Client: The target is a CspA-family cold shock protein from Rhodobacterales: MLGLVLWFNPEARVGMIWCDDQGPLAFLAPEVDLPHGREALDCGDQITFSVEMRDDVRYVRDVLSVTSAMGATDPREILAGYHSTREAESHLSIVA

The starting nanobody, numbered sequentially: QVQLVESGGGLVQAGGSLRLSCAASGYTDSIVYMGWFRQAPGKEREGVAAMSLEKGLKLYADSVKGRFTISRDKGKNTVYLQMDSLKPEDTATYYCAAGTLSSRGTLSQHWGQGTQVTVSS

Computed backbone of the complex, before any changes:
């Protein structure tokens, strides 16, 4: 699933993800590891992720890739061969 | 506790415009995002637009991009949804949502009661 980071707090390591299926927001809990040793997300970052439902709340299960809102992709993610740069445009948009 | 009150819904002809408002009250300093969701009869609730209050990032569903604009009043925790070029497909109950982060790091989501928007052809 694709999504955009709506909001993220780096101290608490919690965030909310706007999902491309237009369904419930996905909660990113502190225990979820970010790929390639990444420690934080920024508003507007695009993520590829899996979800699960817990007590009627959608949660992020695994984060597979992160693309920066400024368009830069982490070189480690490119080397891992997992990167999606064009598909976010079909369902989500950012207006600064 | 945070309370959300929506207003501005109504009946409008296709091609028309409406402006929805959502005023937050109570312990509003903990609000980190606000947004709009909608639900048509027989459908699941879907996201329409949202914004981060700290950084001002705005997100839209593709079906409303270029027609709807989310904005806020900086002096109040009030967000607006300007809906232009309305289509019958936009007919739904529109819900305001807000997310709050406690000092202990607990994220909670709050909903308004909803306001009806009906777009006739």
């Amino acid at each position: 699933m694709l999504g955009l980071v709506l909001w993220f707090n780096p101290e608490a390591r919690v965030g909310m993800i706007w999902c491309d299926d237009q369904g419930p927001l996905a909660f990113l809990a502190p225990e979820v590891d970010l790929p390639h040793g990444r420690e934080a997300l920024d508003c507007g970052d695009q993520i590829t992720f899996s979800v699960e439902m817990r007590d009627d709340v959608r949660y992020v299960r695994d984060v597979l890739s992160v693309t920066s809102a400024m368009g830069a992709t982490d070189p480690r993610e490119i080397l891992a061969g997992y990167h999606s740069t064009r598909e976010a445009e079909s369902h989500l948009s950012i207006v600064a | 506790q945070v309370q959300l009150v929506e207003s501005g819904g109504g009946l409008v002809q296709a091609g028309g415009s409406l402006r929805l408002s959502c005023a937050a009250s109570g312990y509003t300093d903990s609000i980190v995002y606000m947004g709009w969701f909608r639900q048509a009869p027989g459908k699941e609730r879907e996201g329409v637009a949202a914004m981060s209050l700290e950084k001002g990032l705005k997100l839209y569903a593709d079906s409303v991009k270029g027609r709807f604009t989310i904005s806020r009043d900086k002096g109040k925790n009030t967000v607006y949804l300007q809906m232009d070029s309305l289509k019958p497909e936009d007919t739904a109950t529109y819900y305001c949502a807000a997310g709050t982060l406690s000092s202990r790091g607990t994220l909670s989501q709050h909903w308004g009661q909803g306001t009806q928007v009906t777009v006739s052809s």

Consultant: Every structure and binding change here is a computed prediction, not an observation.

Client: Does the variant with asparagine in place of Leu107 lose affinity?

Consultant: Yes, predicted affinity is lost. This CDR3 leucine packs against the target's Trp7, Met16 and Phe27, and the variant has no reliable pose. A polar amide probably suits that greasy patch poorly.

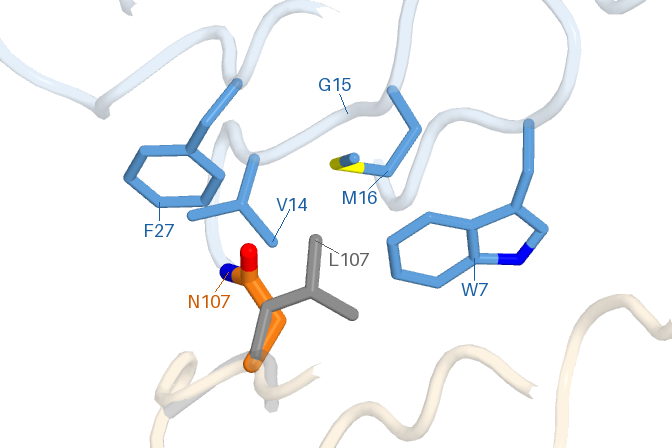
Asparagine replacing Leu107, overlaid on the parent's pose near Trp7, Met16 and Phe27, with the old side chain gray, the new orange and target residues blue. Each close-up shows one of several predicted models, with close polar atoms joined by dashes; the text counts only contacts that most of the models share.

Client: If the parent acquires leucine in place of Ala50, which way does binding move?

Consultant: Upward, in the prediction. This CDR2 alanine touches the target's Leu6 and Trp18. Leucine keeps both and reaches Leu25, plausibly burying more nonpolar surface. This becomes the parent.

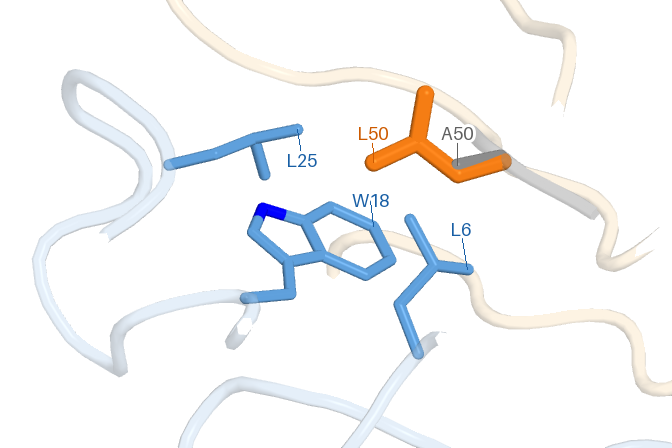
Leucine replacing Ala50, beside target Leu6, Trp18 and Leu25.

Client: Does asparagine in place of Ser52 render the binder less effective?

Consultant: No, it is predicted to be more effective. In CDR2, serine only grazes the target's Leu6, Trp7 and Cys43. Asparagine hydrogen-bonds to the Leu6 backbone, which its longer reach probably allows. It carries forward.

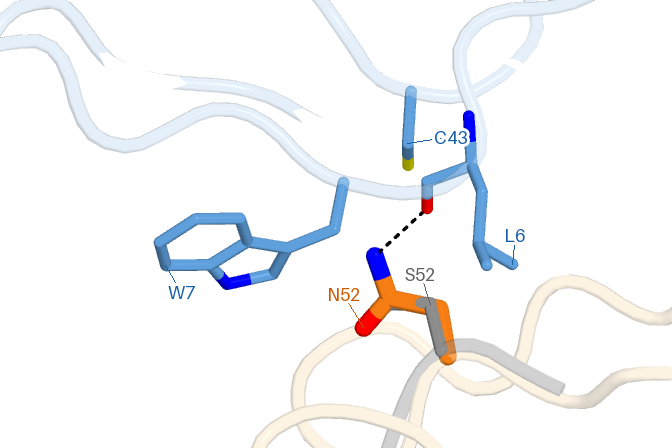
Asparagine replacing Ser52, beside target Leu6, Trp7 and Cys43.

Client: What's the verdict on methionine in place of Glu54?

Consultant: Unfavourable, with weaker predicted binding. The CDR2 glutamate brushes the target's Trp7, while methionine makes no lasting contact. Leaving a greasy side chain exposed may be the cost.

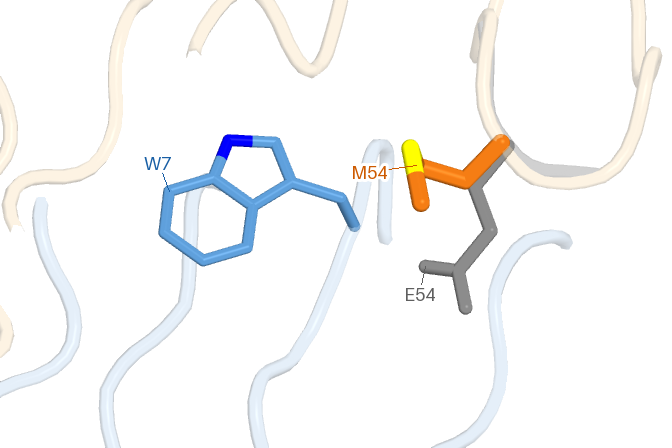
Methionine replacing Glu54, with target Trp7.

Client: Does glutamate in place of Asn52 help or hurt?

Consultant: It hurts predicted binding badly, leaving no dependable pose. Asparagine can donate a hydrogen bond to the target's Leu6 backbone. Glutamate's carboxylate cannot, and may also bury a charge.

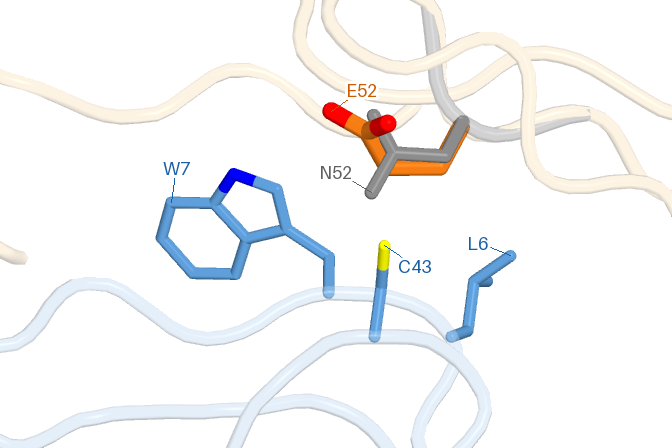
Glutamate replacing Asn52, overlaid on the parent's pose near target Leu6, Trp7 and Cys43.

Client: Any binding penalty from leucine in place of Lys58?

Consultant: None predicted, and no bonus either, so the parent stays. Both residues pair backbone to backbone with the target's Val95, a bond that needs no particular side chain. Leucine adds packing on Val95, while the binder's Glu54 and Ala61 pick up target Trp7 and Trp18 respectively, all without evident benefit.

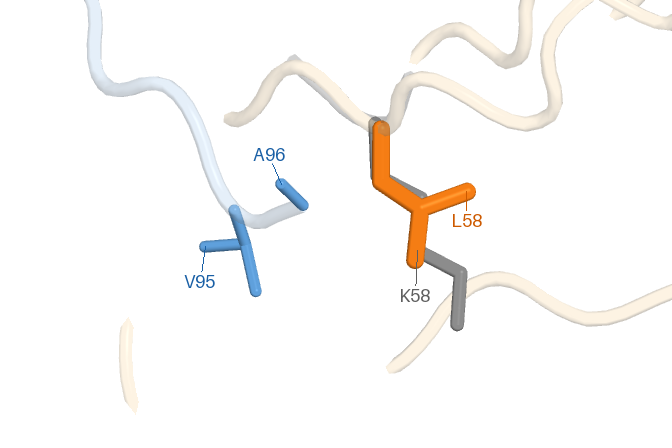
Leucine replacing Lys58, beside target Val95 and Ala96.

Client: Does the variant with arginine in place of Asn52 lose affinity?

Consultant: Yes, much of its predicted affinity is lost, and its pose is uncertain. Arginine can donate hydrogen bonds, but is probably too long to reproduce asparagine's bond to the target's Leu6 backbone.

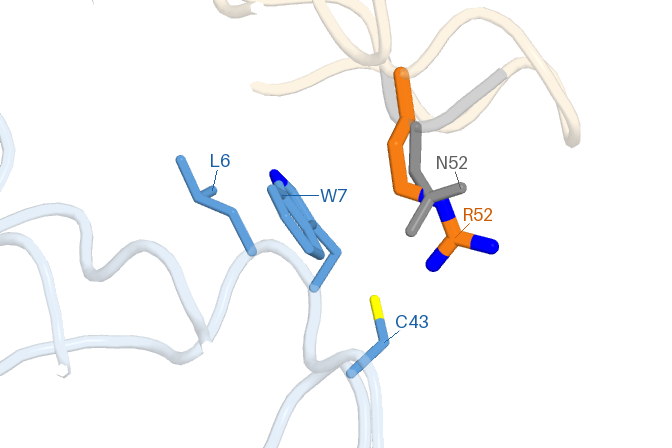
Arginine replacing Asn52, with target Leu6, Trp7 and Cys43.

Client: With arginine in place of Leu59, which way would binding move?

Consultant: Sharply downward, the prediction says. This CDR2 leucine nestles among the target's Leu4, Leu6, Trp18 and Ile94. The variant finds no convincing pose, likely because that hydrophobic cluster cannot accommodate a charge.

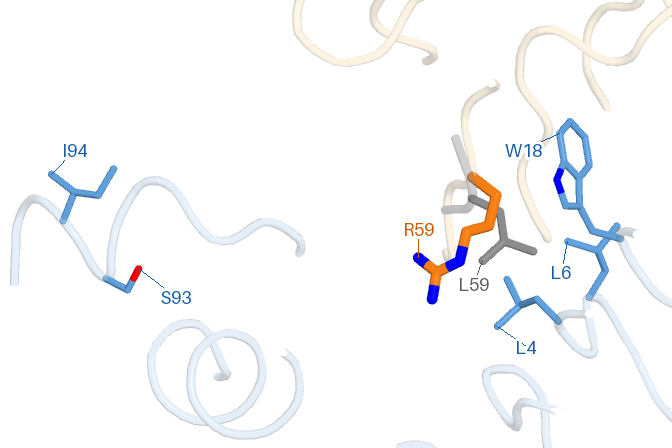
Arginine replacing Leu59, with target Leu4, Leu6, Trp18 and Ile94.

Client: Take leucine in place of Tyr33, tyrosine in place of Leu59, and isoleucine in place of both Gly105 and Leu107. Is the binder less effective?

Consultant: Yes, less effective as modelled. In CDR1, Leu33 keeps the target's Leu6 and Met16 but loses Leu25. Tyr59 retains leucine's partners and adds a hydrogen bond to the Leu6 backbone. Ile105, like glycine, only skims target Val14, and Ile107 trades Trp7 for Val14.

Elsewhere, the binder's Val32, Glu54 and Ala61 gain packing, while its Leu50 loses target Leu25 and its Leu57 loses Ile94. The lost packing may outweigh the gains, but no single substitution can be blamed.

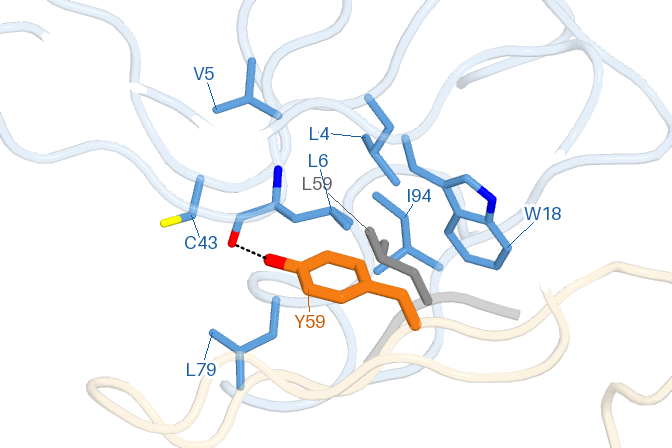
Tyrosine replacing Leu59, among target Leu4, Leu6, Trp18 and Ile94.

Client: What's the verdict on tyrosine in place of Lys55?

Consultant: Very unfavourable, with far weaker predicted binding and no trustworthy pose. This CDR2 lysine rests against the target's Cys43. Its charge or flexibility may matter, since that lone contact hardly explains the drop.

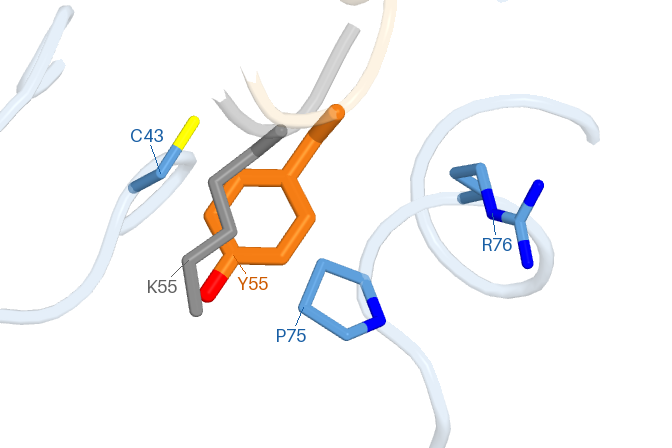
Tyrosine replacing Lys55, with target Cys43, Pro75 and Arg76.

Client: Consider tyrosine in place of Asn52, serine in place of Leu59, threonine in place of Leu101 and arginine in place of Gly105. Do they help or hurt?

Consultant: They hurt predicted binding severely, and no clear pose emerges. They remove the asparagine bonded to the target's Leu6, the leucine in its hydrophobic cluster, and a CDR3 leucine lying against its Trp7 and Asn9. They also put a bulky charge near target Val14. Any of these could contribute.

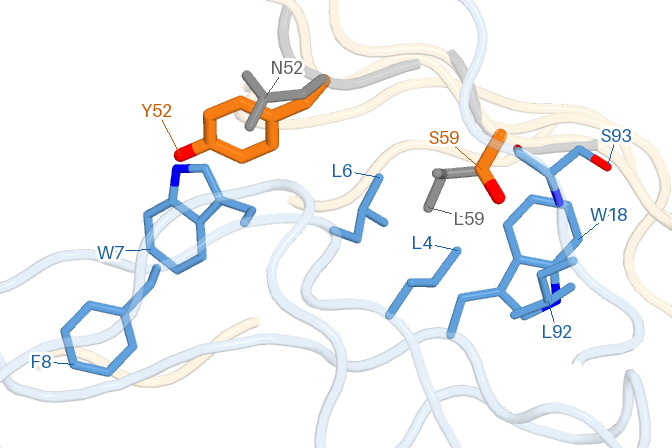
Serine replacing Leu59 and tyrosine replacing Asn52, overlaid on the parent's pose near target Leu4, Leu6, Trp7 and Trp18.

Client: Any binding penalty from leucine in place of Lys55?

Consultant: Yes, a heavy predicted penalty, with the pose unresolved. Like tyrosine, leucine fails to stand in for lysine beside the target's Cys43, suggesting that nonpolar packing alone is insufficient there.

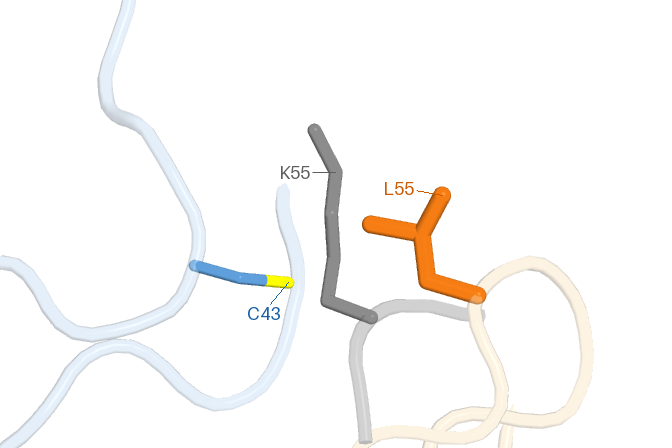
Leucine replacing Lys55, with target Cys43.

Client: Does the variant with valine in place of Asn52 lose affinity?

Consultant: Yes, predicted affinity falls steeply, and no pose is secure. Valine's side chain cannot hydrogen-bond to the target's Leu6 backbone. Together with serine, glutamate and arginine, it suggests this position needs something small, polar and uncharged.

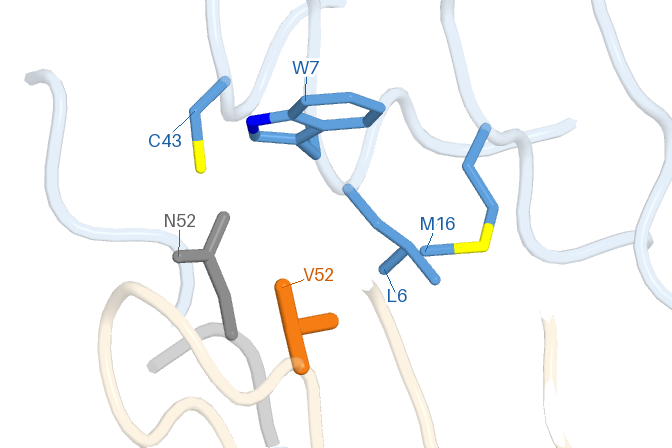
Valine replacing Asn52, with target Leu6, Trp7, Met16 and Cys43.

Client: If the parent acquires alanine in place of Val32, where does binding go?

Consultant: Upward, by the prediction. This CDR1 position packs on the target's Trp7 either way, and the binder's Glu54 now joins it. The smaller side chain may let the loops settle around the ring. This is the new parent.

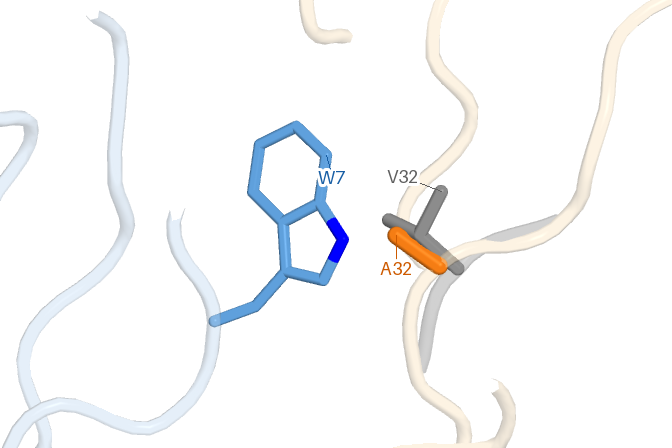
Alanine replacing Val32, beside target Trp7.

Client: Does valine in place of Lys58 render the binder less effective?

Consultant: No, equally effective in the prediction, so the parent stands. In this parent, lysine has no persistent target contact. Valine packs on the target's Ser93 and pairs with its backbone, but as with leucine, added contact brings no apparent gain.

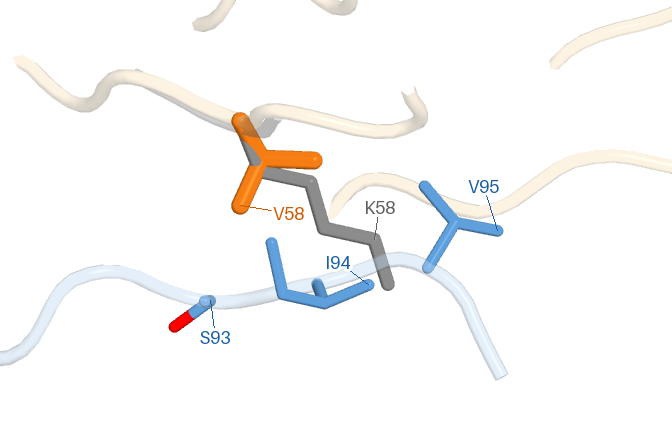
Valine replacing Lys58, with the parent overlaid on the new pose near target Ser93, Ile94 and Val95.

Client: What's the verdict on alanine in place of Leu50, valine in place of Lys58, aspartate in place of Ser102 and serine in place of Arg104?

Consultant: Favourable: predicted binding improves, and all four carry forward. Ala50 gives up the target's Leu25 but keeps Leu6 and Trp18. Val58 packs on target Val95 and pairs with its backbone. CDR3 positions 102 and 104 have no stable target contact before or after. Valine alone is neutral and Leu50 helps in an earlier parent, so the contacts don't settle where the gain arises.

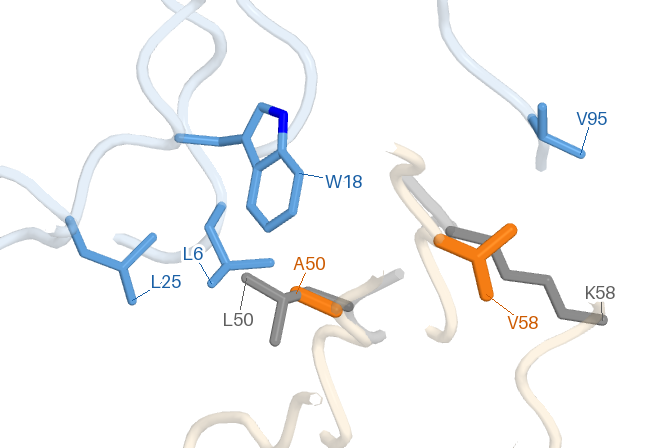
Alanine replacing Leu50 and valine replacing Lys58, with target Leu6, Trp18, Leu25 and Val95.

Client: Which design is best overall?

Consultant: That last one, carrying Ala32, Asn52, Val58, Asp102 and Ser104. It has a confidently modelled interface and far better predicted binding than the start.

Its sequence: QVQLVESGGGLVQAGGSLRLSCAASGYTDSIAYMGWFRQAPGKEREGVAAMNLEKGLVLYADSVKGRFTISRDKGKNTVYLQMDSLKPEDTATYYCAAGTLDSSGTLSQHWGQGTQVTVSS

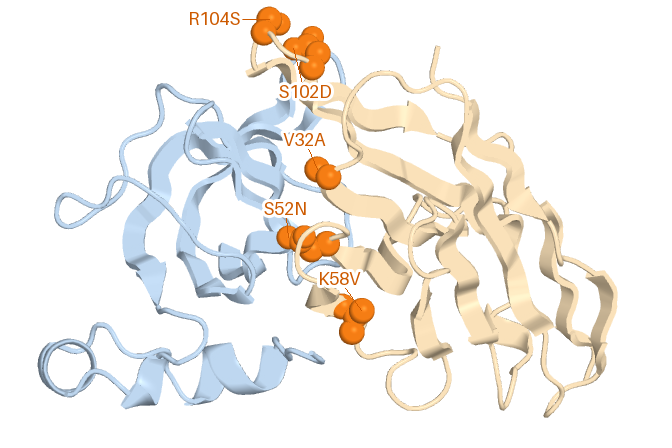
The final complex, target pale blue and binder pale orange, with side chains differing from the start as orange spheres.

Client: What does this target want from a binder?

Consultant: The predictions favour covering its hydrophobic strands: binder Leu59 against Leu4, Leu6 and Trp18, and binder Leu107 against Trp7, Met16 and Phe27. The binder's Tyr33 and Leu101 extend that cover, though neither is varied alone.

They also favour asparagine at binder position 52, bonded to the target's Leu6 backbone, and lysine at 55. Around target Trp7, they prefer alanine at 32 and glutamate at 54, which hydrogen-bonds to it in the final design. Position 50 takes alanine or leucine depending on context, and 58 tolerates lysine, leucine or valine.

They argue against charge or valine at 52, methionine at 54, leucine or tyrosine at 55, arginine at 59 and asparagine at 107.